# Fitting an antibody to Nse1

The target is Nse1 (non-structural maintenance of chromosomes element 1) of Schizosaccharomyces pombe, a subunit of the Smc5/6 DNA repair complex. The site spans helices, strands and loops, mixing charged side chains with cysteines, histidines and leucines.

Target sequence: MEKERQDGLSDKHKFILQYIMCRTAGVDNEQVRELVQEQYGETATVEDVINELNNSLHNFDFKIKRVQDQLDGRLTLHFQNLSGDPVSQMATPYPPVQIELMRKIIEWIMKCDDYQYSLTTLQIQKLSRKEMGLAPSVIESHLHTFERDGWLRQREGIWTFTNHALAELDAYLHNEYESNLYECNACREIVIAGYVCDCGYCLHVYCCKHLAHVNCINCNTPWANATVIGRW

Starting antibody Fv: VH: QVQLQQSGPRLVRPSQTLSLTCAISGDSVSDDSVAWSWIRQSPSRGLEWLGRTYYRSKWYDDYAVSVKSRITVNPDTSRNQFTLQLNSVTPEDTALYYCARDQGYAAAFLYYFDYWGQGTLVTVSS VL: QSALTQPASVSGSPGQSITISCTGTSSDVGGYNFVSWYQQHPDKAPKVLLYEVSNRPSGVSSRFSGSKSGNTASLTISGLQAEDQADYHCSSYTTSSTYVFGGGTKLTVL

In silico complex, binder last:
């Protein structure tokens, strides 16, 4: 009957959507798979449910994007707003100084030397003092806020983008940092953890492993000799 | 629900350009989690993938080697459709043409076609 | 790139199991796990049965299963039914960012 199909979503679909929306930094695909199986039965797939949600969300300029981790290939699901300027939208709850700091951190990460696409806490503190006049304790507070809100991640004081940030900033990074970007030749996503061959052919760490290539398919040079992108 | 509706001429003369359109409902042609493919089918060749277009921060195209010099697949975001243009056709291009949504482009490595158009039989003859 | 090789036809009786092979190269079936299978009834568009060798989309019967060994992928249909009579196509993604299809297999249910 057409009336039940007019809203496009069942109550179970709405529950899955709310689960993903409430986790703004992204949700592990396996957690959503378990939830889908609980709601719909063991034959239901995450792919079908997400596709059906996206068909309804399209009209409102929203979508759920599946993001693959560049190192281990784990899939996460991210609710995205497709309208407007991504940096302005991610920074809507922040004061102007934090918005400017986020834009600078993005710039500093994208313009890193030696393909690192990451910065230490000390590097961020030094750059922010030099370029913005901010005290180290203020920077430490802002970094923890960005980490809490799912925009940056760190390991042993080395900061880089989360998968959520890469998904939200994708258009911005392509528009503003085209000359600083590497894109994976397998999946066309931005590379901040991977390899680039001297010939320019580039792969994520996971894509290289998953495709089982020993040598670059473009120039036949071993991947063992390629330049490493990122600190991972 | 995603639906693909095809349109275009059914008869094309040799040396002319074959042009087909696939209108999309229930999804956007600029959806950056999928790609949009053209596939044809003939008794002698079976199913043959021709090419695709997809958006990943910019537009990309991939084409089959056999038609790469003659094919263009174009998105039309204002009408939410994509088109096939195949130049300099010969009778060997006579086939049933399908458009399809290509799940195989995105980080998930799915690489299959989940929604297909109804098919358009195109005859190339004088 | 090269077309994938399938048998031209296969037959079986109701209730039996049948297997359709799809042989490629190290640049497609052998190199990746990006094999998919499609069922096509007369005058209909193909419908996906399996992707990534063995995964079933929602709504596809568990009677359909898939496997791969080396350069050869296989579709197995257990508990053969009359409605399984159709053409079956395999497909693989390639190292050149293209797709290739097999020649198709006509399944006859006796």
């Amino acid at each position: 009957m057409e009336k039940e199909r007019q809203d496009g979503l069942s109550d179970k679909h709405k529950f899955i959507l709310q689960y993903i929306m409430c986790r703004t930094a992204g949700v592990d695909n396996e957690q959503v798979r378990e939830l889908v199986q609980e709601q719909y039965g063991e034959t239901a797939t995450v792919e079908d449910v997400i596709n059906e949600l996206n068909n309804s969300l399209h009209n409102f300029d929203f979508k759920i994007k599946r993001v693959q981790d560049q190192l281990d290939g784990r899939l996460t699901l991210h609710f995205q707003n497709l309208s407007g300027d991504p940096v302005s939208q991610m920074a809507t709850p922040y004061p102007p100084v934090q918005i400017e700091l986020m834009r600078k951190i993005i710039e500093w990460i994208m313009k890193c030397d030696d393909y690192q696409y990451s910065l230490t806490t000390l590097q961020i503190q030094k750059l922010s003092r030099k370029e913005m006049g901010l005290a180290p304790s203020v920077i430490e507070s802002h970094l923890h806020t960005f980490e809490r809100d799912g925009w940056l991640r760190q390991r042993e004081g080395i900061w880089t983008f989360t998968n959520h940030a890469l998904a939200e900033l994708d258009a911005y990074l392509h528009n503003e940092y085209e000359s600083n970007l590497y894109e994976c030749n397998a999946c066309r996503e931005i590379v901040i953890a991977g390899y680039v061959c001297d010939c320019g052919y580039c792969l994520h760490v996971y894509c290289c492993k998953h495709l089982a290539h020993v040598n670059c398919i473009n120039c036949n040079t071993p991947w063992a000799n390629a330049t490493v992108i990122g600190r991972w | 629900q995603v639906q693909l509706q095809q349109s275009g001429p059914r008869l094309v003369r040799p040396s002319q350009t074959l042009s087909l359109t696939c209108a999309i409902s229930g999804d956007s042609v600029s959806d950056d989690s999928v790609a949009w493919s053209w596939i044809r089918q003939s008794p002698s060749r079976g199913l043959e993938w021709l090419g695709r277009t997809y958006y990943r921060s910019k537009w990309y195209d991939d084409y089959a080697v056999s038609v790469k010099s003659r094919i263009t697949v174009n998105p039309d975001t204002s009408r939410n459709q994509f088109t096939l243009q195949l130049n300099s056709v010969t009778p060997e291009d006579t086939a049933l043409y399908y458009c399809a949504r290509d799940q195989g482009y995105a980080a998930a490595f799915l690489y299959y076609f989940d929604y297909w158009g109804q098919g358009t039989l195109v005859t190339v003859s004088s | 790139q090269s077309a994938l090789t399938q048998p031209a036809s296969v037959s079986g009786s109701p209730g039996q199991s049948i297997t359709i092979s799809c042989t490629g190269t190290s640049s497609d079936v052998g190199g990746y796990n990006f094999v998919s299978w499609y069922q096509q009834h007369p005058d209909k568009a193909p419908k996906v049965l399996l992707y990534e060798v063995s995964n079933r989309p929602s709504g596809v019967s568990s009677r359909f299963s898939g496997s791969k060994s080396g350069n050869t992928a296989s579709l197995t249909i257990s508990g053969l039914q009359a409605e399984d009579q159709a053409d079956y196509h395999c497909s693989s993604y390639t190292t050149s960012s293209t797709y290739v299809f097999g020649g198709g297999t006509k399944l006859t249910v006796l």

All structures and binding effects here are computed rather than measured, and may be mistaken. Antibody residues are marked VH or VL and numbered sequentially along each chain; unmarked residues belong to Nse1. Each trial modifies the reference, meaning the best design so far.

## The heavy-chain loops around Cys187 and Arg188

The first trial pairs VH Gly26→Thr, beside Asn55, with VH Ser57→Tyr, replacing a serine that hydrogen-bonds to Asp170 and His174. If built, would this variant beat the starting design? Probably not; they are predicted to be even.

The antibody shifts, the VH Thr26 backbone bonds to Asn55, and VH Tyr57 lies against His174 and bonds to Glu183. The new hydrogen bonds may merely offset the lost ones.

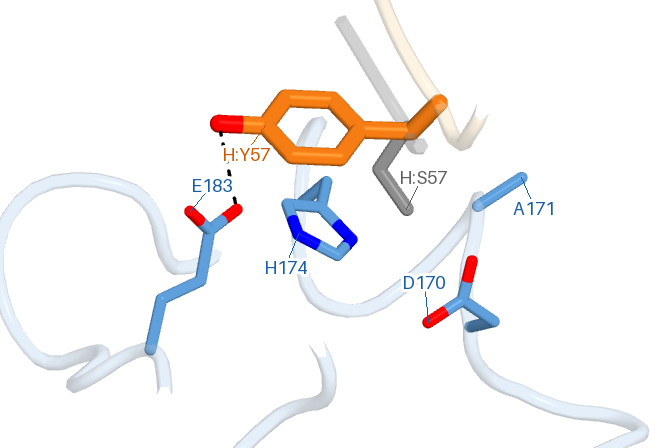
VH Ser57→Tyr, with the old side chain gray, the new one orange, and target residues including Asp170, His174 and Glu183 blue. Each close-up shows one of several predicted models, with close polar atoms joined by dashes; the text counts only contacts that most of the models share.

VH Tyr105 rests on Cys187 and Arg188, while VL Tyr93 has no steady partner. Is binding enhanced by VH Tyr105→Ile with VL Tyr93→Trp? No, it is predicted to be essentially unaltered.

The isoleucine only grazes Cys187, and the tryptophan finds no partner, which suggests that the ring at VH 105 is dispensable.

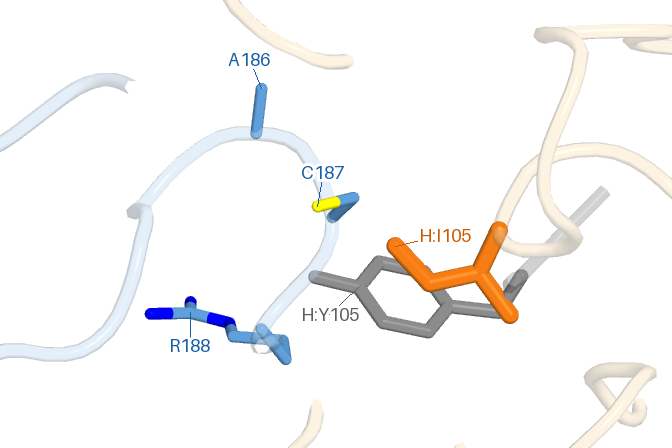
VH Tyr105→Ile beside Nse1's Ala186, Cys187 and Arg188.

Now combine VH Tyr105→Ile with VH Ser57→Arg, at the Asp170 and His174 contact, and VH Ala106→Asp, where the alanine brushes Cys187. Does stronger binding result? No; computed binding matches the reference.

In a shifted pose, VH Arg57 forms salt bridges with Asp170, Glu183 and Glu189, and VH Asp106 with Arg66. But VH Arg57 also nears the positive Lys65, VH Tyr60 loses its bond to Glu183, and VH Tyr54 stops resting on Arg188. Gains and costs plausibly cancel.

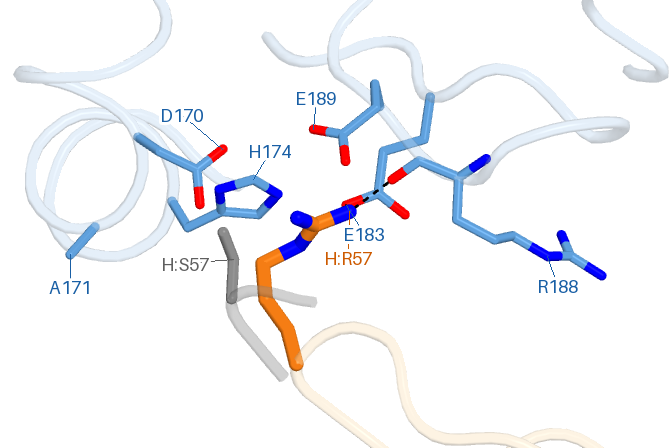
VH Ser57→Arg among Nse1's Asp170, His174, Glu183, Arg188 and Glu189.

Suppose VH Tyr105→Ile comes instead with VL Ser97→Asp, whose serine skims Asn185. Would you expect this variant to bind less or more avidly? Equally avidly, by prediction.

VH Ile105 again grazes Cys187, VL Asp97 just reaches Tyr201 and Ile217, and VH Arg56 gains a salt bridge to Glu189. The aspartate has no positive partner, which may be why it offers little.

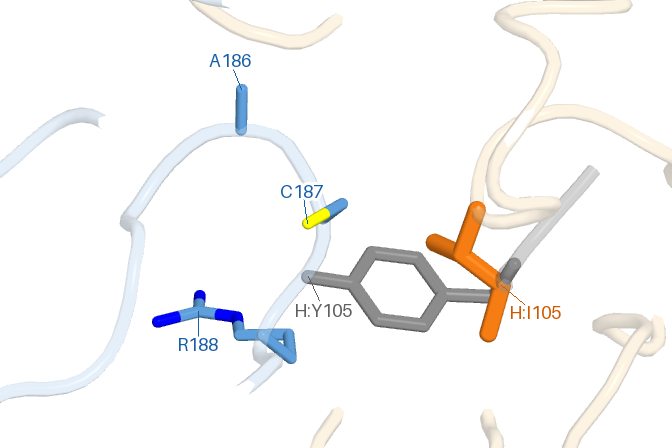
VH Tyr105→Ile with target residues Ala186 to Arg188.

## CDR-H1, CDR-H2 and the light-chain flank

VH Asp31 forms a salt bridge with Lys63. Would a variant with VH Asp31→Tyr and VH Tyr105→Ile beat the reference? Probably not; it is predicted to fall short.

No reliable pose emerges, so the new contacts are unknown. Since the isoleucine is tolerated in other combinations, suspicion falls on the loss of the aspartate's charge.

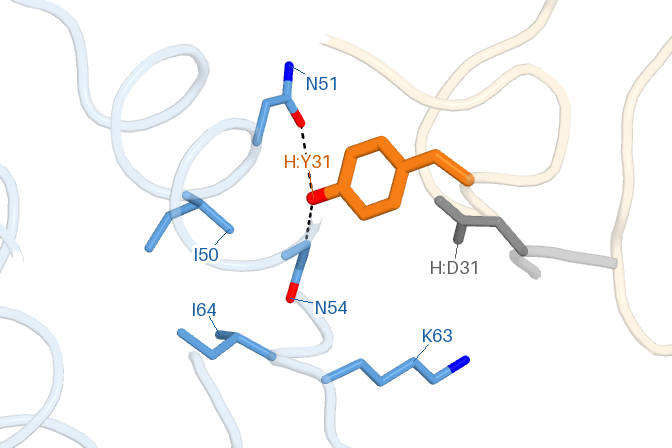
VH Asp31→Tyr with Nse1's Asn51, Asn54 and Lys63.

Take two familiar swaps together: VH Ser57→Tyr, at Asp170 and His174, and VH Tyr105→Ile, at Cys187 and Arg188. Is binding enhanced? Yes, the prediction improves, and this pair becomes the reference.

The antibody resettles, with VH Tyr57 against His174 and VH Ile105 just meeting Cys187. These sparse contacts do not explain the gain. Neither swap brings an improvement in its earlier combinations, so they may work jointly through the pose.

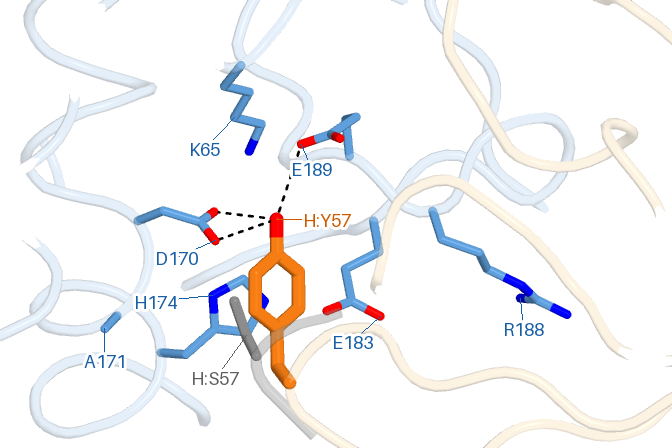
VH Ser57→Tyr near Nse1's Asp170, His174 and Glu183.

Next, VH Ile105→Tyr restores the ring near Cys187, VL Phe34→Glu replaces a ring lying on His210 and Leu211, and VL Ser96→Ile alters a residue without steady contact. Does this bring stronger binding? No, predicted binding weakens greatly.

The antibody cannot be placed with confidence. A charge against the nonpolar Leu211 is a plausible culprit, though the three swaps cannot be separated.

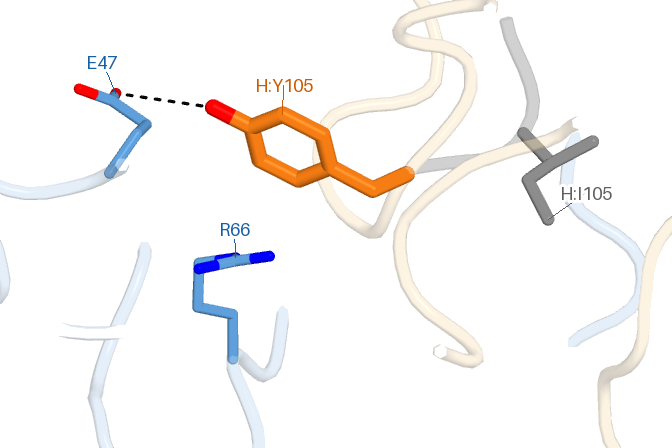
VH Ile105→Tyr with Nse1's Glu47 and Arg66, the old binder overlaid on the new pose.

Neither VH Asp27 nor VH Leu110 steadily touches Nse1, while VH Tyr57 leans on His174. With VH Asp27→Tyr, VH Tyr57→Ser and VH Leu110→Glu, does the antibody bind less or more avidly? Less avidly, as modelled.

The pose moves, VH Tyr27 meets Asn51, and VH Ser57 recovers its hydrogen bonds. However, VH Glu110 lands near Glu47, and that repulsion may outweigh even the salt bridges gained at Lys63 and Lys65.

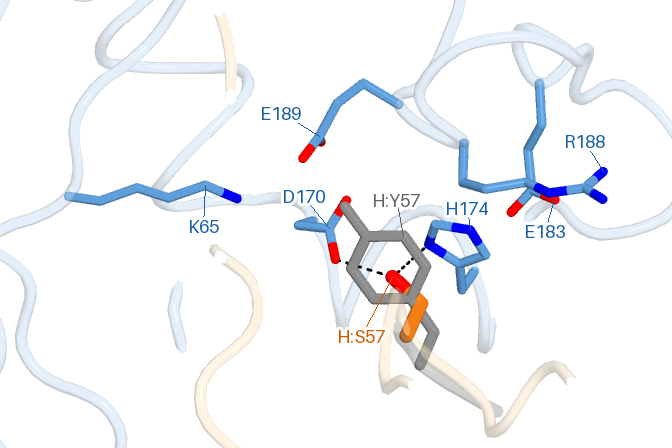
VH Tyr57→Ser facing Nse1's Asp170 and His174.

Try VH Tyr57→Ser, again removing the ring from His174, with three swaps at positions lacking steady contact: VH Ser28→Arg, VH Val34→Tyr and VH Ala106→Thr. Would this beat the reference? Most likely yes, though the predicted margin is slight. All four swaps carry forward.

VH Arg28 lies against His58, VH Tyr34 brushes Glu47 and Arg66, and VH Ser57 bonds to Asp170, while VH Thr106 has no steady partner. The longer reach of CDR-H1 may help, but no single swap can claim the gain.

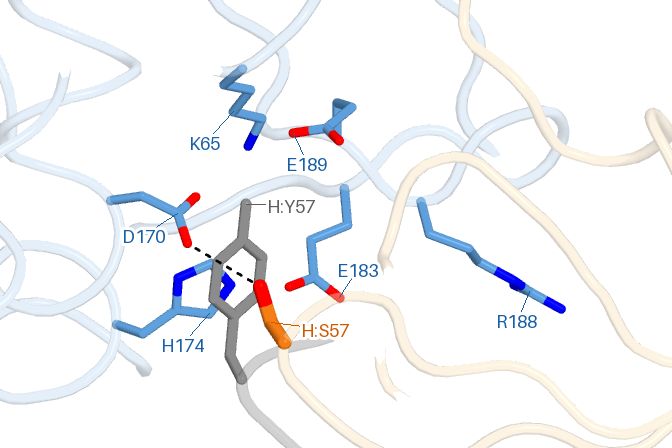
VH Tyr57→Ser amid Nse1's Lys65, Asp170, His174 and Glu183.

Return to the ring on His210 and Leu211 with VL Phe34→Tyr, adding VH Thr106→Ala and VL Tyr93→Trp at two unengaged positions. Is binding enhanced? No, it is predicted to diminish.

In the shifted pose, VL Tyr34 leaves Leu211 and barely reaches His210, and VH Phe109 loses Gln68 and Cys207. VH Ala106 makes only glancing contacts and VL Trp93 no steady ones. New polar contacts elsewhere apparently cannot repay the lost packing. Both variants that add polarity at VL 34 fare worse, although neither isolates it.

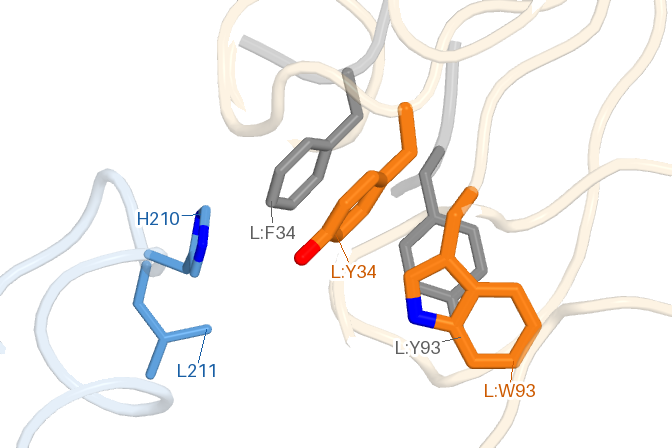
VL Phe34→Tyr and VL Tyr93→Trp with Nse1's His210 and Leu211.

What about VH Thr106→Ala with VH Ser57→Arg, replacing the serine that touches Asp170 and His174? Does stronger binding follow? No; predicted binding matches the reference.

VH Ala106 has no steady contact, and VH Arg57 again bridges to Asp170, Glu183 and Glu189 while nearing Lys65. That repulsion, plus the cost of stripping water from charged groups, may absorb the benefit.

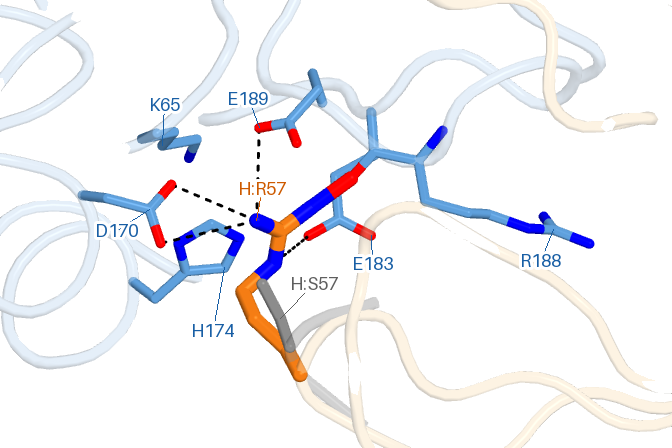
VH Ser57→Arg with Nse1's Lys65, Asp170, Glu183 and Glu189.

## Around Glu47 and the Leu211 helix

VH Ser33 grazes Arg66, VH Gln103 has no steady partner, and VH Ala107 sits on Gln68. Do VH Ser33→Tyr, VH Gln103→Arg and VH Ala107→Pro make the antibody bind less or more avidly? More avidly, by prediction, and this becomes the reference.

VH Tyr33 lies against Glu47 and Arg66 and hydrogen-bonds to the glutamate, which also forms a salt bridge with VH Arg103. VH Pro107 nestles against Tyr206, Cys207, His210 and Leu211, and VH Arg56 gains contacts with Cys187 and Glu189. Charge pairing and a snug, perhaps stiffer CDR-H3 could both contribute.

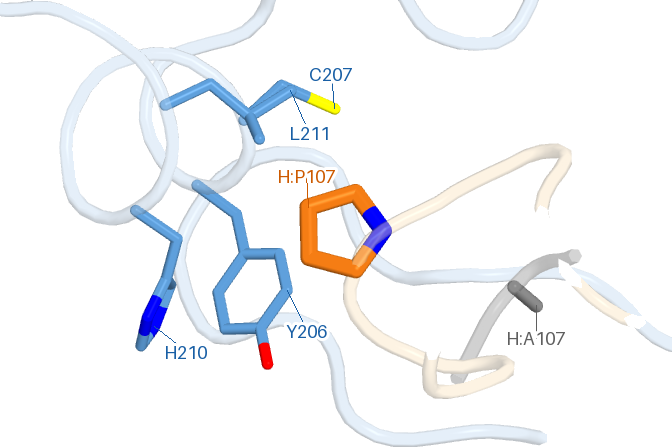
VH Ala107→Pro with Nse1's Tyr206, Cys207, His210 and Leu211, the old binder overlaid on the new pose.

VH Asp31 now only skims Asn51 and Arg66, while VH Arg103 pairs with Glu47. Would VH Asp31→Tyr with VH Arg103→Ala beat the reference? Probably not; it is expected to fall short.

VH Tyr31 hydrogen-bonds to Asn51 and Arg66, but the pose shifts, the Glu47 salt bridge disappears, and VH Tyr33 loses its packing there. A loosened hold on Glu47 is a likely cause, though tyrosine at VH 31 also appears in an earlier setback.

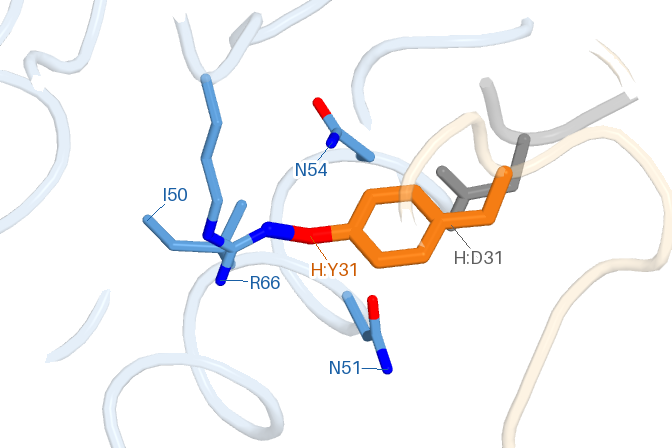
VH Asp31→Tyr beside Nse1's Ile50, Asn51, Asn54 and Arg66.

VL Thr95 rests against His213. Is binding enhanced by VL Thr95→Trp alone? No, it is computed to be essentially unaltered, so the reference stands.

The tryptophan bonds to His213 and extends to Ile217, but VH Tyr54 and VH Arg56 lose contacts along Cys187 to Glu189. A gain at one edge seems to be paid for elsewhere.

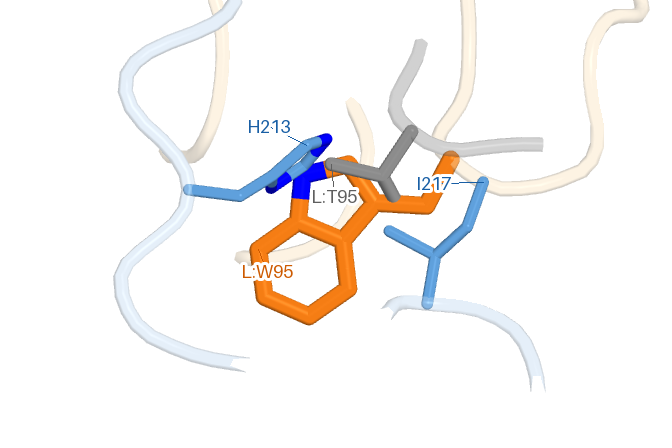
VL Thr95→Trp with Nse1's His213 and Ile217.

## The whole interface

The best design carries VH Ser28→Arg, Ser33→Tyr, Val34→Tyr, Gln103→Arg, Tyr105→Ile, Ala106→Thr and Ala107→Pro, with VL unchanged. It is predicted to bind far better than the start, with moderate confidence in the modelled interface.

Its sequence: VH: QVQLQQSGPRLVRPSQTLSLTCAISGDRVSDDYYAWSWIRQSPSRGLEWLGRTYYRSKWYDDYAVSVKSRITVNPDTSRNQFTLQLNSVTPEDTALYYCARDRGITPAFLYYFDYWGQGTLVTVSS VL: QSALTQPASVSGSPGQSITISCTGTSSDVGGYNFVSWYQQHPDKAPKVLLYEVSNRPSGVSSRFSGSKSGNTASLTISGLQAEDQADYHCSSYTTSSTYVFGGGTKLTVL

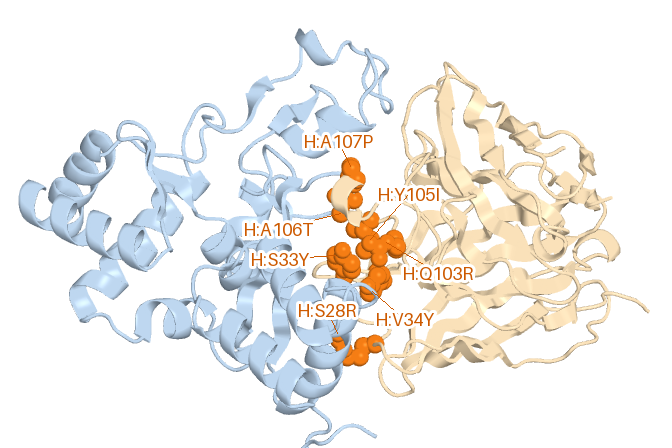
The final complex, with Nse1 pale blue, the antibody pale orange, and side chains that differ from the start as orange spheres.

So what does Nse1 want from a binder? The predictions favor, as a set, arginine at VH 103 and tyrosine at VH 33 around Glu47, with a compact proline at VH 107 against the Leu211 helix. They also favor keeping a nonpolar ring at VL 34, on Leu211. Around these, the best design holds Arg188 with VH Tyr54 and VH Tyr60, pairs VH Arg56 with Glu189 and VH Asp32 with Lys63, and lays VH Arg28 on His58.

A small serine suffices at VH 57, and neither arginine there nor tryptophan at VL 95 brings a predicted gain, despite added contacts. On the evidence of combined swaps, the predictions disfavor polarity at VL 34, tyrosine at VH 31, an acid at VH 110 near Glu47, and removal of that glutamate's positive partner.